# Fitting a nanobody to a MIP18 family-like domain

How can a binder cover an oily surface while accommodating the charges around it? That is the problem posed by this MIP18 family-like domain-containing protein, where leucine, methionine and tryptophan on helices lie near a loop bearing a glutamate. Burying nonpolar atoms is generally favorable, but burying a charge without a partner is costly.

Target sequence: MAKVTKEQVYDAIRTVIDPEVGFNLVDLGLIYDVDIDEENNVHVKMTLSTRGCPLHQMMQQWVKEAVEKIPGVKDVTVEIVWDPPWNISMASDVVKKALGAQ

Starting nanobody: QVQLVETGGGLVQAGGSLRLSCAASGNIFSISVMGWFRQAPGKQRELVAAIARGGRTSYADSVKGRFTISRDNTKGSVYLQMNSLKPEDTAVYYCAADVFRRIGYSDDYWGRGTQVTVSS

Predicted starting complex, target first:
């Protein structure tokens, strides 16, 4: 009966690691929005740093699966959005330091 | 600089099995994800299964429990074991690879495709 929280959803998504760079999707700044309705249906808006590659479909499914594991979650929809275009300033300070050192 | 070659397609009766293989050559150590897509006539190309460098897999709902993706860690080859085939699995199957260059920049490579036909 407890409502699923955005914190629970973001924590679940932090278990999803981008296989290209080795950081989780939340720290990369790829999660633009999380909406949870009164029935615990979850809608995630996310983006990708690269368009048109097979990777994004796999990561959508991984995000969906991670959120579905939260007790009480009903339906999960993951939408890829491209606006605004992702850039490195959206990532956490840890990620920016790691990639900037390169 | 990756080339992908699919083999293993063909004609099979419903309920049967096929095993697709995809051999990668070139800069295979930079491949982050490999997988299989399919396209039936009049339909959009869709993801069937994918496997990331770390071994994590993803499957389309329509094939879960029937198809298994696997890889040979030493050769950069990927395989799709297709069991309990149905006529709706009929499509051209493409191997695809995502090659990471740097954040925000990756290249995708595609094979020529192999036909799978499932007769009723």
């Amino acid at each position: 009966m407890a409502k699923v929280t955005k914190e629970q959803v973001y924590d679940a998504i932090r278990t999803v690691i981008d296989p290209e760079v080795g950081f989780n999707l939340v720290d990369l700044g790829l999660i633009y929005d999380v909406d949870i309705d009164e029935e615990n249906n979850v809608h995630v808006k996310m983006t990708l740093s690269t368009r048109g590659c097979p990777l994004h479909q796999m990561m959508q499914q991984w995000v969906k699966e991670a959120v579905e594991k939260i007790p009480g979650v009903k339906d999960v929809t993951v939408e890829i959005v491209w606006d605004p275009p992702w850039n490195i300033s959206m990532a956490s300070d840890v990620v920016k330091k790691a990639l900037g050192a390169q | 600089q990756v080339q992908l070659v699919e083999t293993g397609g063909g004609l099979v009766q419903a309920g049967g099995s096929l095993r697709l293989s995809c051999a990668a050559s070139g800069n295979i150590f930079s491949i982050s994800v490999m997988g299989w897509f399919r396209q039936a006539p009049g339909k959009q190309r869709e993801l069937v299964a994918a496997i990331a460098r770390g071994g994590r897999t993803s499957y389309a709902d329509s094939v879960k429990g029937r198809f298994t993706i696997s890889r040979d860690n030493t050769k950069g080859s990927v395989y799709l074991q297709m069991n309990s085939l149905k006529p709706e699995d009929t499509a051209v199957y493409y191997c695809a690879a995502d090659v990471f260059r740097r954040i925000g920049y990756s290249d995708d490579y595609w094979g020529r495709g192999t036909q799978v036909t499932v007769s009723s």

Every structure and outcome here reflects how a prediction model sees the interface, and none is a laboratory measurement. Residues are numbered sequentially along each chain, not by an antibody scheme. All mutations are in the nanobody, and each candidate is made from and compared with the working design, the best one so far.

## Candidate 1

Q: What does G104->Y do in CDR3?

A: It is predicted to impair binding. The glycine only grazes target S49 and T50, and with tyrosine the model cannot place the nanobody reliably. The ring may lack room, or the loop may need glycine's flexibility.

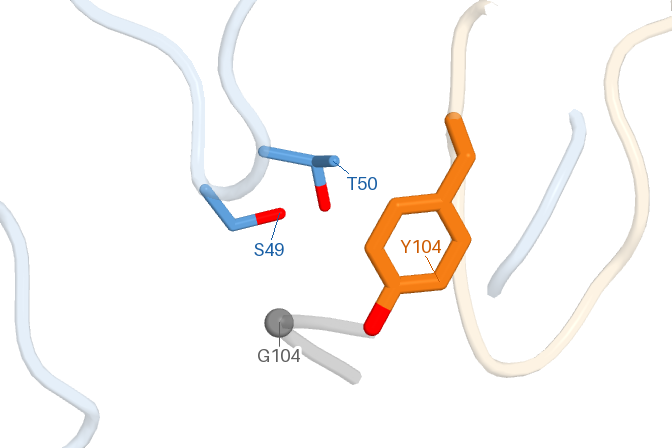
G104->Y overlaid on the earlier pose near target S49 and T50, with the old side chain gray, the new one orange and target residues blue. Each close-up shows one of several predicted models, with close polar atoms joined by dashes; the discussion ignores those that don't recur across predictions.

## Candidate 2

Q: How does A50->E fare in CDR2?

A: The calculation disfavors it. Alanine rests against target M58, whereas glutamate leaves the pose uncertain. A charge is probably a poor match for this nonpolar spot, though size could also matter.

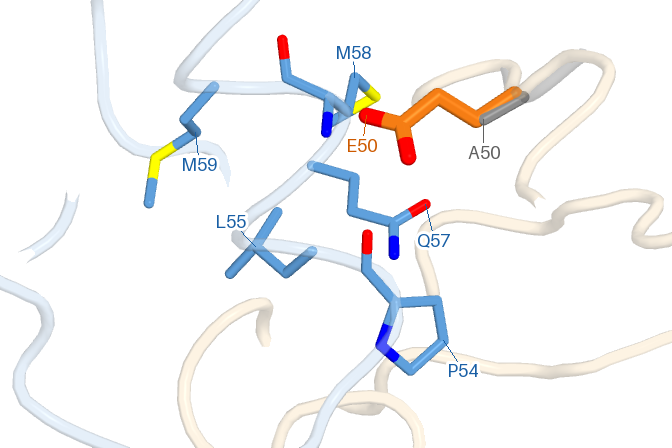
A50->E overlaid on the earlier pose near target L55, Q57 and M58.

## Candidate 3

Q: What follows from V33->I in CDR1?

A: It is predicted to be beneficial, and this becomes the working design. Valine touches target P19, L55 and M58, and isoleucine keeps the last two. Binder F37 and A96 now reach target L55, and binder S32 hydrogen-bonds to target E20, although hydrogen bonds to target P19 and Q61 disappear. The extra carbon plausibly seats the nanobody more snugly on the oily patch.

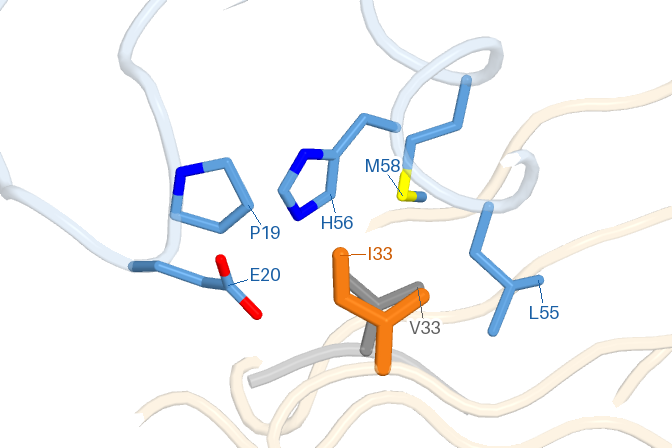
V33->I beside target P19, L55 and M58.

## Candidate 4

Q: What happens when A50->M in CDR2 joins G104->Q in CDR3?

A: The pair is predicted to be very damaging, and no dependable pose emerges. Methionine is chemically suited to target M58 but much longer than alanine, while glutamine adds bulk near target T50. Crowding at either position could be responsible.

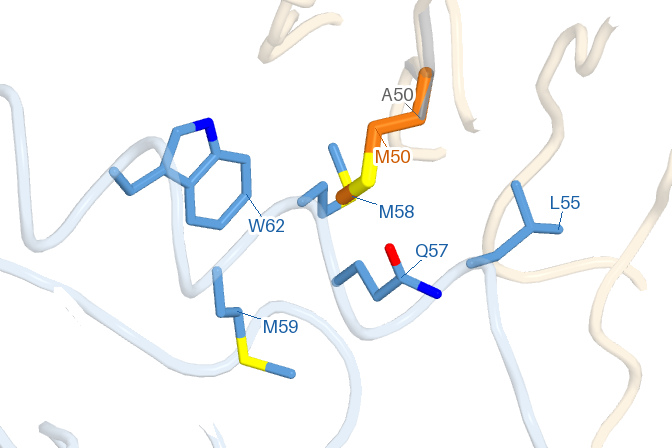
A50->M overlaid on the earlier pose near target L55, M58 and W62.

## Candidate 5

Q: How does the model judge S32->R in CDR1 with R56->Y in CDR2?

A: It finds the candidate far less likely to bind. In the working design, serine hydrogen-bonds to target E20 and arginine lies against target W62. Pairing a new arginine with the glutamate and a ring with the tryptophan sounds reasonable, yet the model settles on no clear arrangement. The two effects cannot be separated.

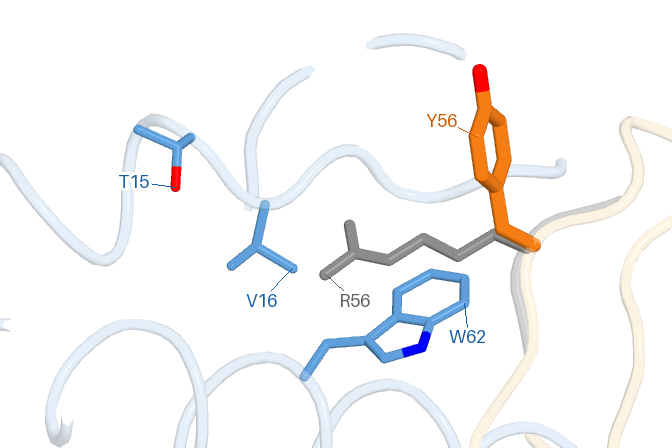
R56->Y overlaid on the earlier pose near target T15, V16 and W62.

## Candidate 6

Q: And if R56->Y accompanies D98->N in CDR3?

A: Binding is predicted to be severely impaired. Aspartate hydrogen-bonds to target H56 but sits near the like-charged target E20. Asparagine would remove that repulsion, yet the pose becomes unreliable. Suspicion falls on the tyrosine shared with the previous candidate, though it is never tested alone.

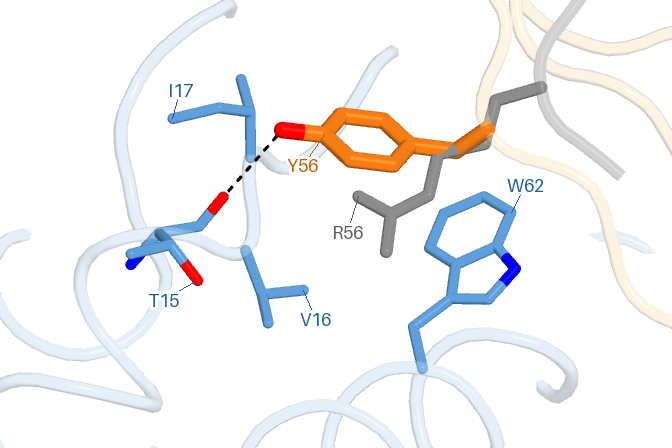
R56->Y near target V16, I17 and W62.

## Candidate 7

Q: What is the effect of S32->A in CDR1?

A: The calculation strongly disfavors it. Alanine lacks the hydroxyl through which serine bonds to target E20, and the model loses confidence in the placement. Since nothing else is mutated, that hydrogen bond appears to be an important anchor.

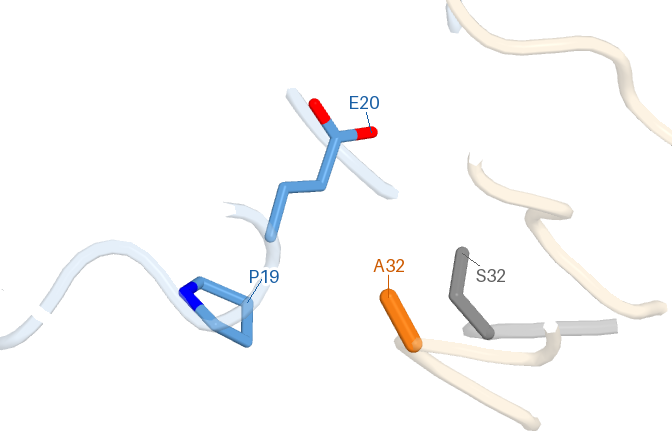
S32->A near target P19 and E20.

## Candidate 8

Q: What comes of S58->A in CDR2 plus D108->S in CDR3?

A: Together they are predicted to improve binding, and both are carried forward. Serine at binder position 58 touches target M58, while alanine also reaches target Q61 and W62. At binder position 108, contact with target C53 gives way to a hydrogen bond with the backbone of target G52. Binder S106 also gains a bond to target E20. Closer nonpolar packing and a less acidic CDR3 may both contribute.

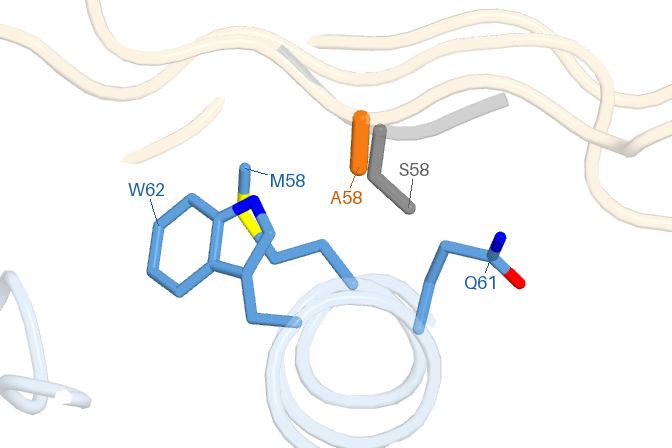
S58->A beside target M58, Q61 and W62.

## Candidate 9

Q: Where does Y59->S in CDR2 lead?

A: It is predicted to be neutral, so the working design stays. Tyrosine and serine both merely brush target Q61, suggesting that the ring adds little to the interface.

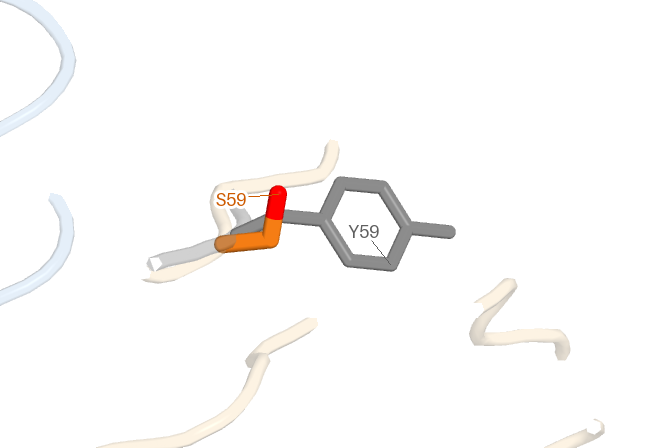
Y59->S, with no target residue near enough to be drawn.

## Candidate 10

Q: How do I33->V in CDR1 and F100->R in CDR3 fare together?

A: They are predicted to be highly deleterious. In the working design, isoleucine now touches target P19, E20, L55 and M58, and valine gives up E20. Arginine bonds to the backbone of target E20 but abandons phenylalanine's contact with target V21. Binder D98 also loses its bond to target H56. Thinner packing at both positions may explain the decline.

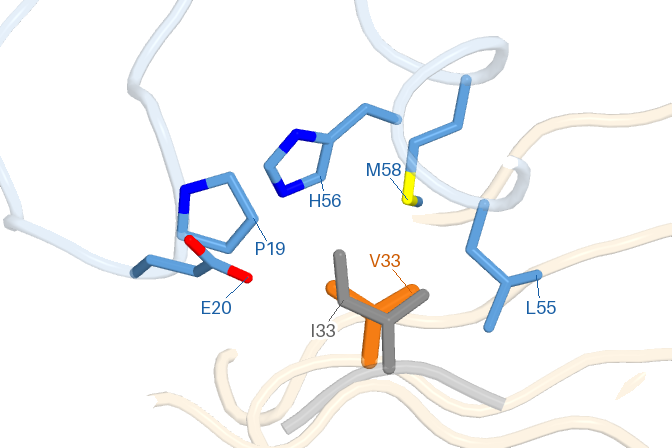
I33->V beside target P19, E20, L55 and M58.

## Candidate 11

Q: What about F100->K by itself?

A: By the model, this candidate is less likely to bind. Like arginine, lysine bonds to the backbone of target E20 without forming a salt bridge, and it leaves target V21. Binder I103 also slips off target W86. A flexible, charged chain seems a poor substitute for the ring's broad face.

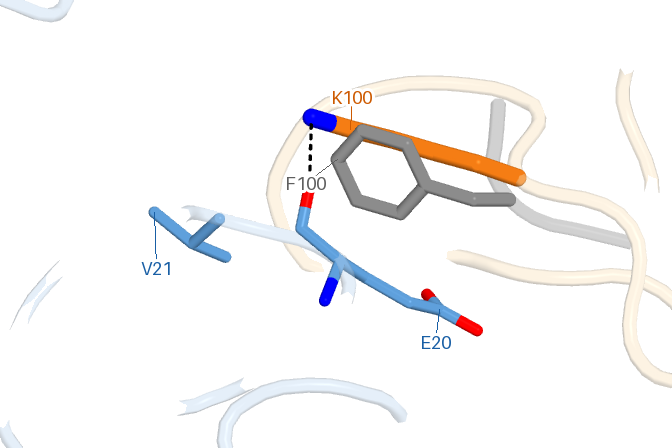
F100->K near target E20 and V21.

## Candidate 12

Q: What results from D98->H and F100->I, both in CDR3?

A: The calculation weighs heavily against them. Histidine replaces the repulsion from target E20 with a hydrogen bond, but isoleucine does not reach target V21. Binder A96 loses target L55, and binder S106 loses its bond to target E20. These losses may outweigh the new bond, though neither mutation can be singled out.

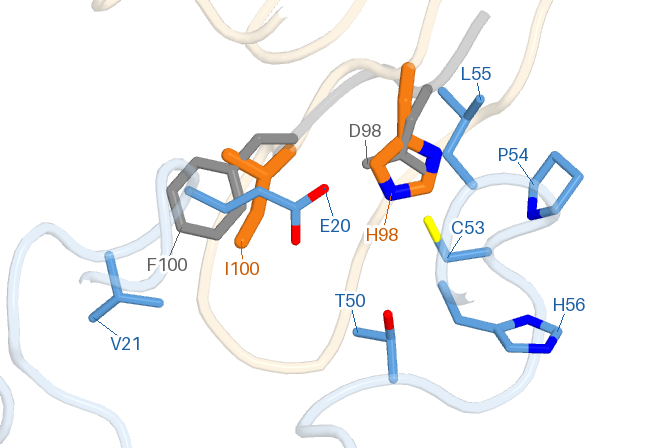
D98->H and F100->I near target E20, V21, C53 and H56.

## Candidate 13

Q: What does the model make of G35->W in CDR1 with S108->M in CDR3?

A: It predicts a large impairment of binding and offers no trustworthy pose. Glycine sits just within reach of target L55, where tryptophan may be too big. Methionine, meanwhile, cannot make serine's side-chain hydrogen bond to target G52.

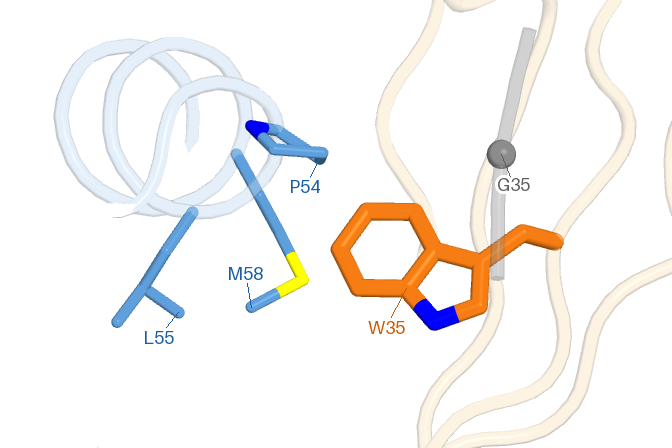
G35->W near target P54, L55 and M58.

## Candidate 14

Q: How does G35->S in CDR1 combine with R56->K in CDR2?

A: The result is far less likely to bind, by the model. Lysine still lies against target W62, and serine only skims target P54. However, binder F37 and A96 both lose target L55, and binder S32 packs less against target E20. Even a small side chain at position 35 might disturb the fit, but lysine could also be the cause.

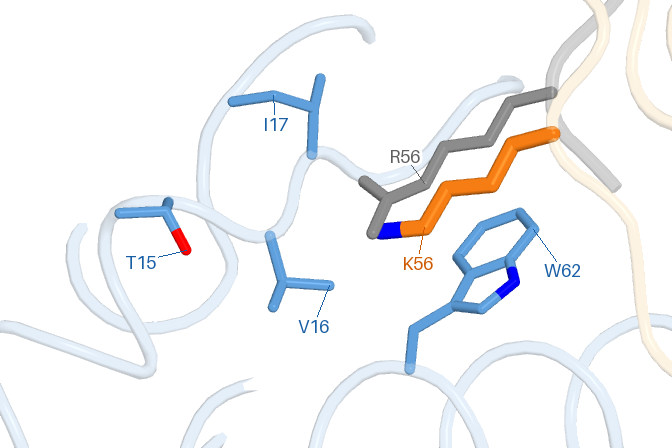
R56->K near target V16, I17 and W62.

## Candidate 15

Q: What happens with Y59->G in CDR2 and F100->Y in CDR3?

A: The calculation favors them, giving a new working design. Tyrosine preserves the ring's contacts with target E20 and V21, and the glycine backbone hydrogen-bonds to target Q61. Binder R56 takes over from binder K64 in a salt bridge with target E65. The gain could come from either mutation.

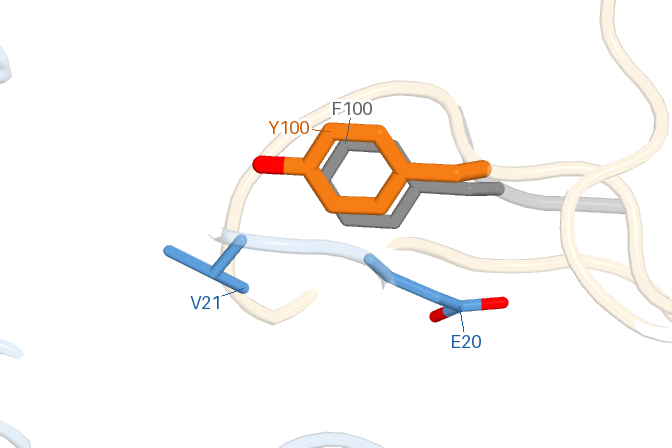
F100->Y beside target E20 and V21.

## Candidate 16

Q: What follows from G59->H in CDR2 with D98->S in CDR3?

A: The pair is predicted to be advantageous and enters the working design. Serine gives up aspartate's contacts with target C53 and H56, but turns repulsion from target E20 into a hydrogen bond.

Histidine loses the backbone bond to target Q61, and CDR3 loses backbone bonds to target T50. In exchange, binder D61 engages target Q61 and K64, and binder K64 regains target E65. Relief of the charge conflict is an appealing explanation, but these framework contacts may matter too.

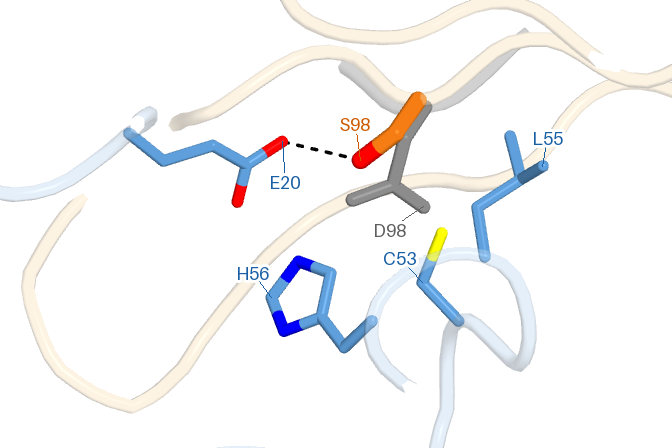
D98->S near target E20, C53 and H56.

## Candidate 17

Q: How do Y100->R and S108->V perform in CDR3?

A: They are predicted to be deleterious. Arginine again bonds to the backbone of target E20 while letting go of target V21. Valine stays against target C53 but cannot bond to target G52. Each removes a plausibly useful interaction.

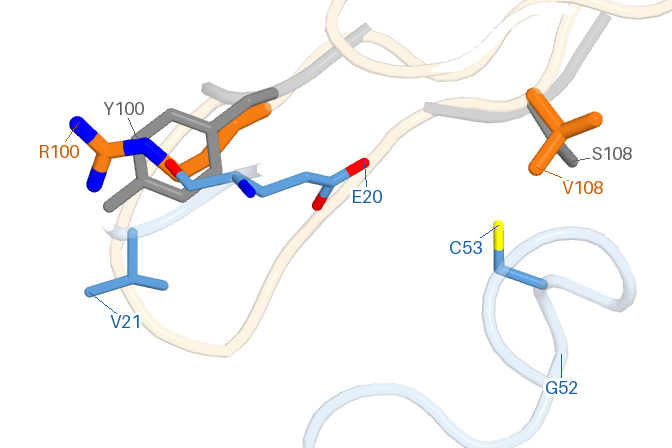
Y100->R and S108->V near target E20, V21, G52 and C53.

## Candidate 18

Q: What does I33->T do in CDR1?

A: It is predicted to be severely damaging. Threonine retains target L55 and M58 but loses P19 and E20, and neighboring binder S32 loses its hydrogen bond to target E20. Isoleucine's larger, nonpolar side chain apparently helps hold that serine in place.

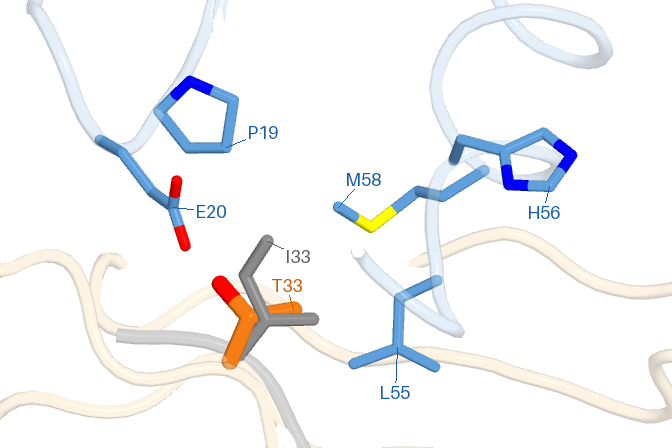
I33->T near target P19, E20, L55 and M58.

## Candidate 19

Q: What comes of I33->V in CDR1 with Y105->V in CDR3?

A: The model disfavors the combination. Valine at position 33 keeps target L55 and M58 but loses P19 and E20, while either residue at position 105 scarcely meets target T50. The contacts point to position 33, although an effect on CDR3's shape is possible.

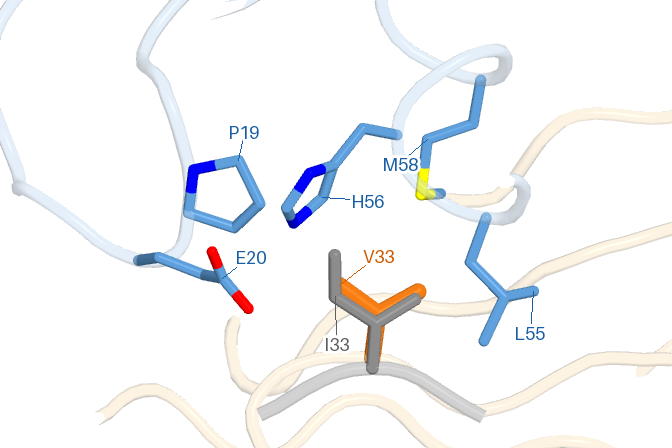
I33->V near target P19, E20, L55 and M58.

## What this target wants from a binder

The best design overall is candidate 16, which differs from the start by V33->I, S58->A, Y59->H, D98->S, F100->Y and D108->S. The model finds it far more likely to bind than the starting nanobody, with moderate confidence in the interface.

Final sequence: QVQLVETGGGLVQAGGSLRLSCAASGNIFSISIMGWFRQAPGKQRELVAAIARGGRTAHADSVKGRFTISRDNTKGSVYLQMNSLKPEDTAVYYCAASVYRRIGYSDSYWGRGTQVTVSS

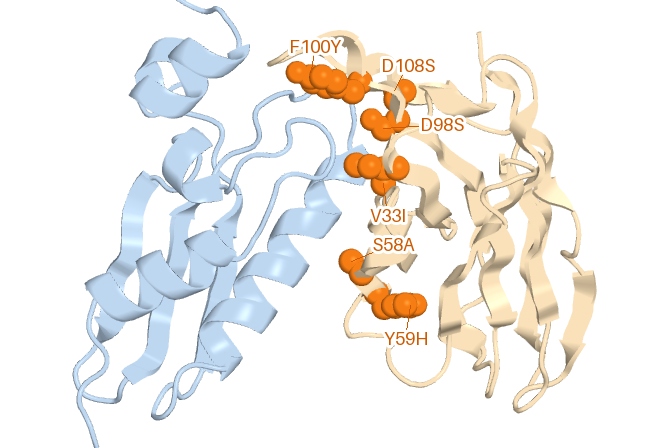
The final complex, with the target pale blue, the nanobody pale orange and side chains that differ from the start as orange spheres.

The predictions favor a close nonpolar fit over target L55 and M58, built from isoleucine at binder position 33, F37, and alanines at 50, 58 and 96. They also favor an aromatic ring at binder position 100 against target E20 and V21, with binder I103 covering target V21, W86 and L99.

Around target E20, the favored design uses small, neutral hydrogen-bond donors: serines at binder positions 32, 98 and 106, with the most direct evidence for 32. Another serine, at 108, bonds to the target backbone. Charges pair up along the helix, where binder R56 and K64 meet target E65 and binder D61 meets target K64.

The calculations discourage shrinking binder position 33, removing the hydroxyl at 32, replacing the ring at 100 with a positive charge, and putting glutamate at 50 or tyrosine at 104. More tentatively, since the evidence comes from paired mutations, they favor keeping binder G35 and R56 and avoiding an acidic side chain next to target E20.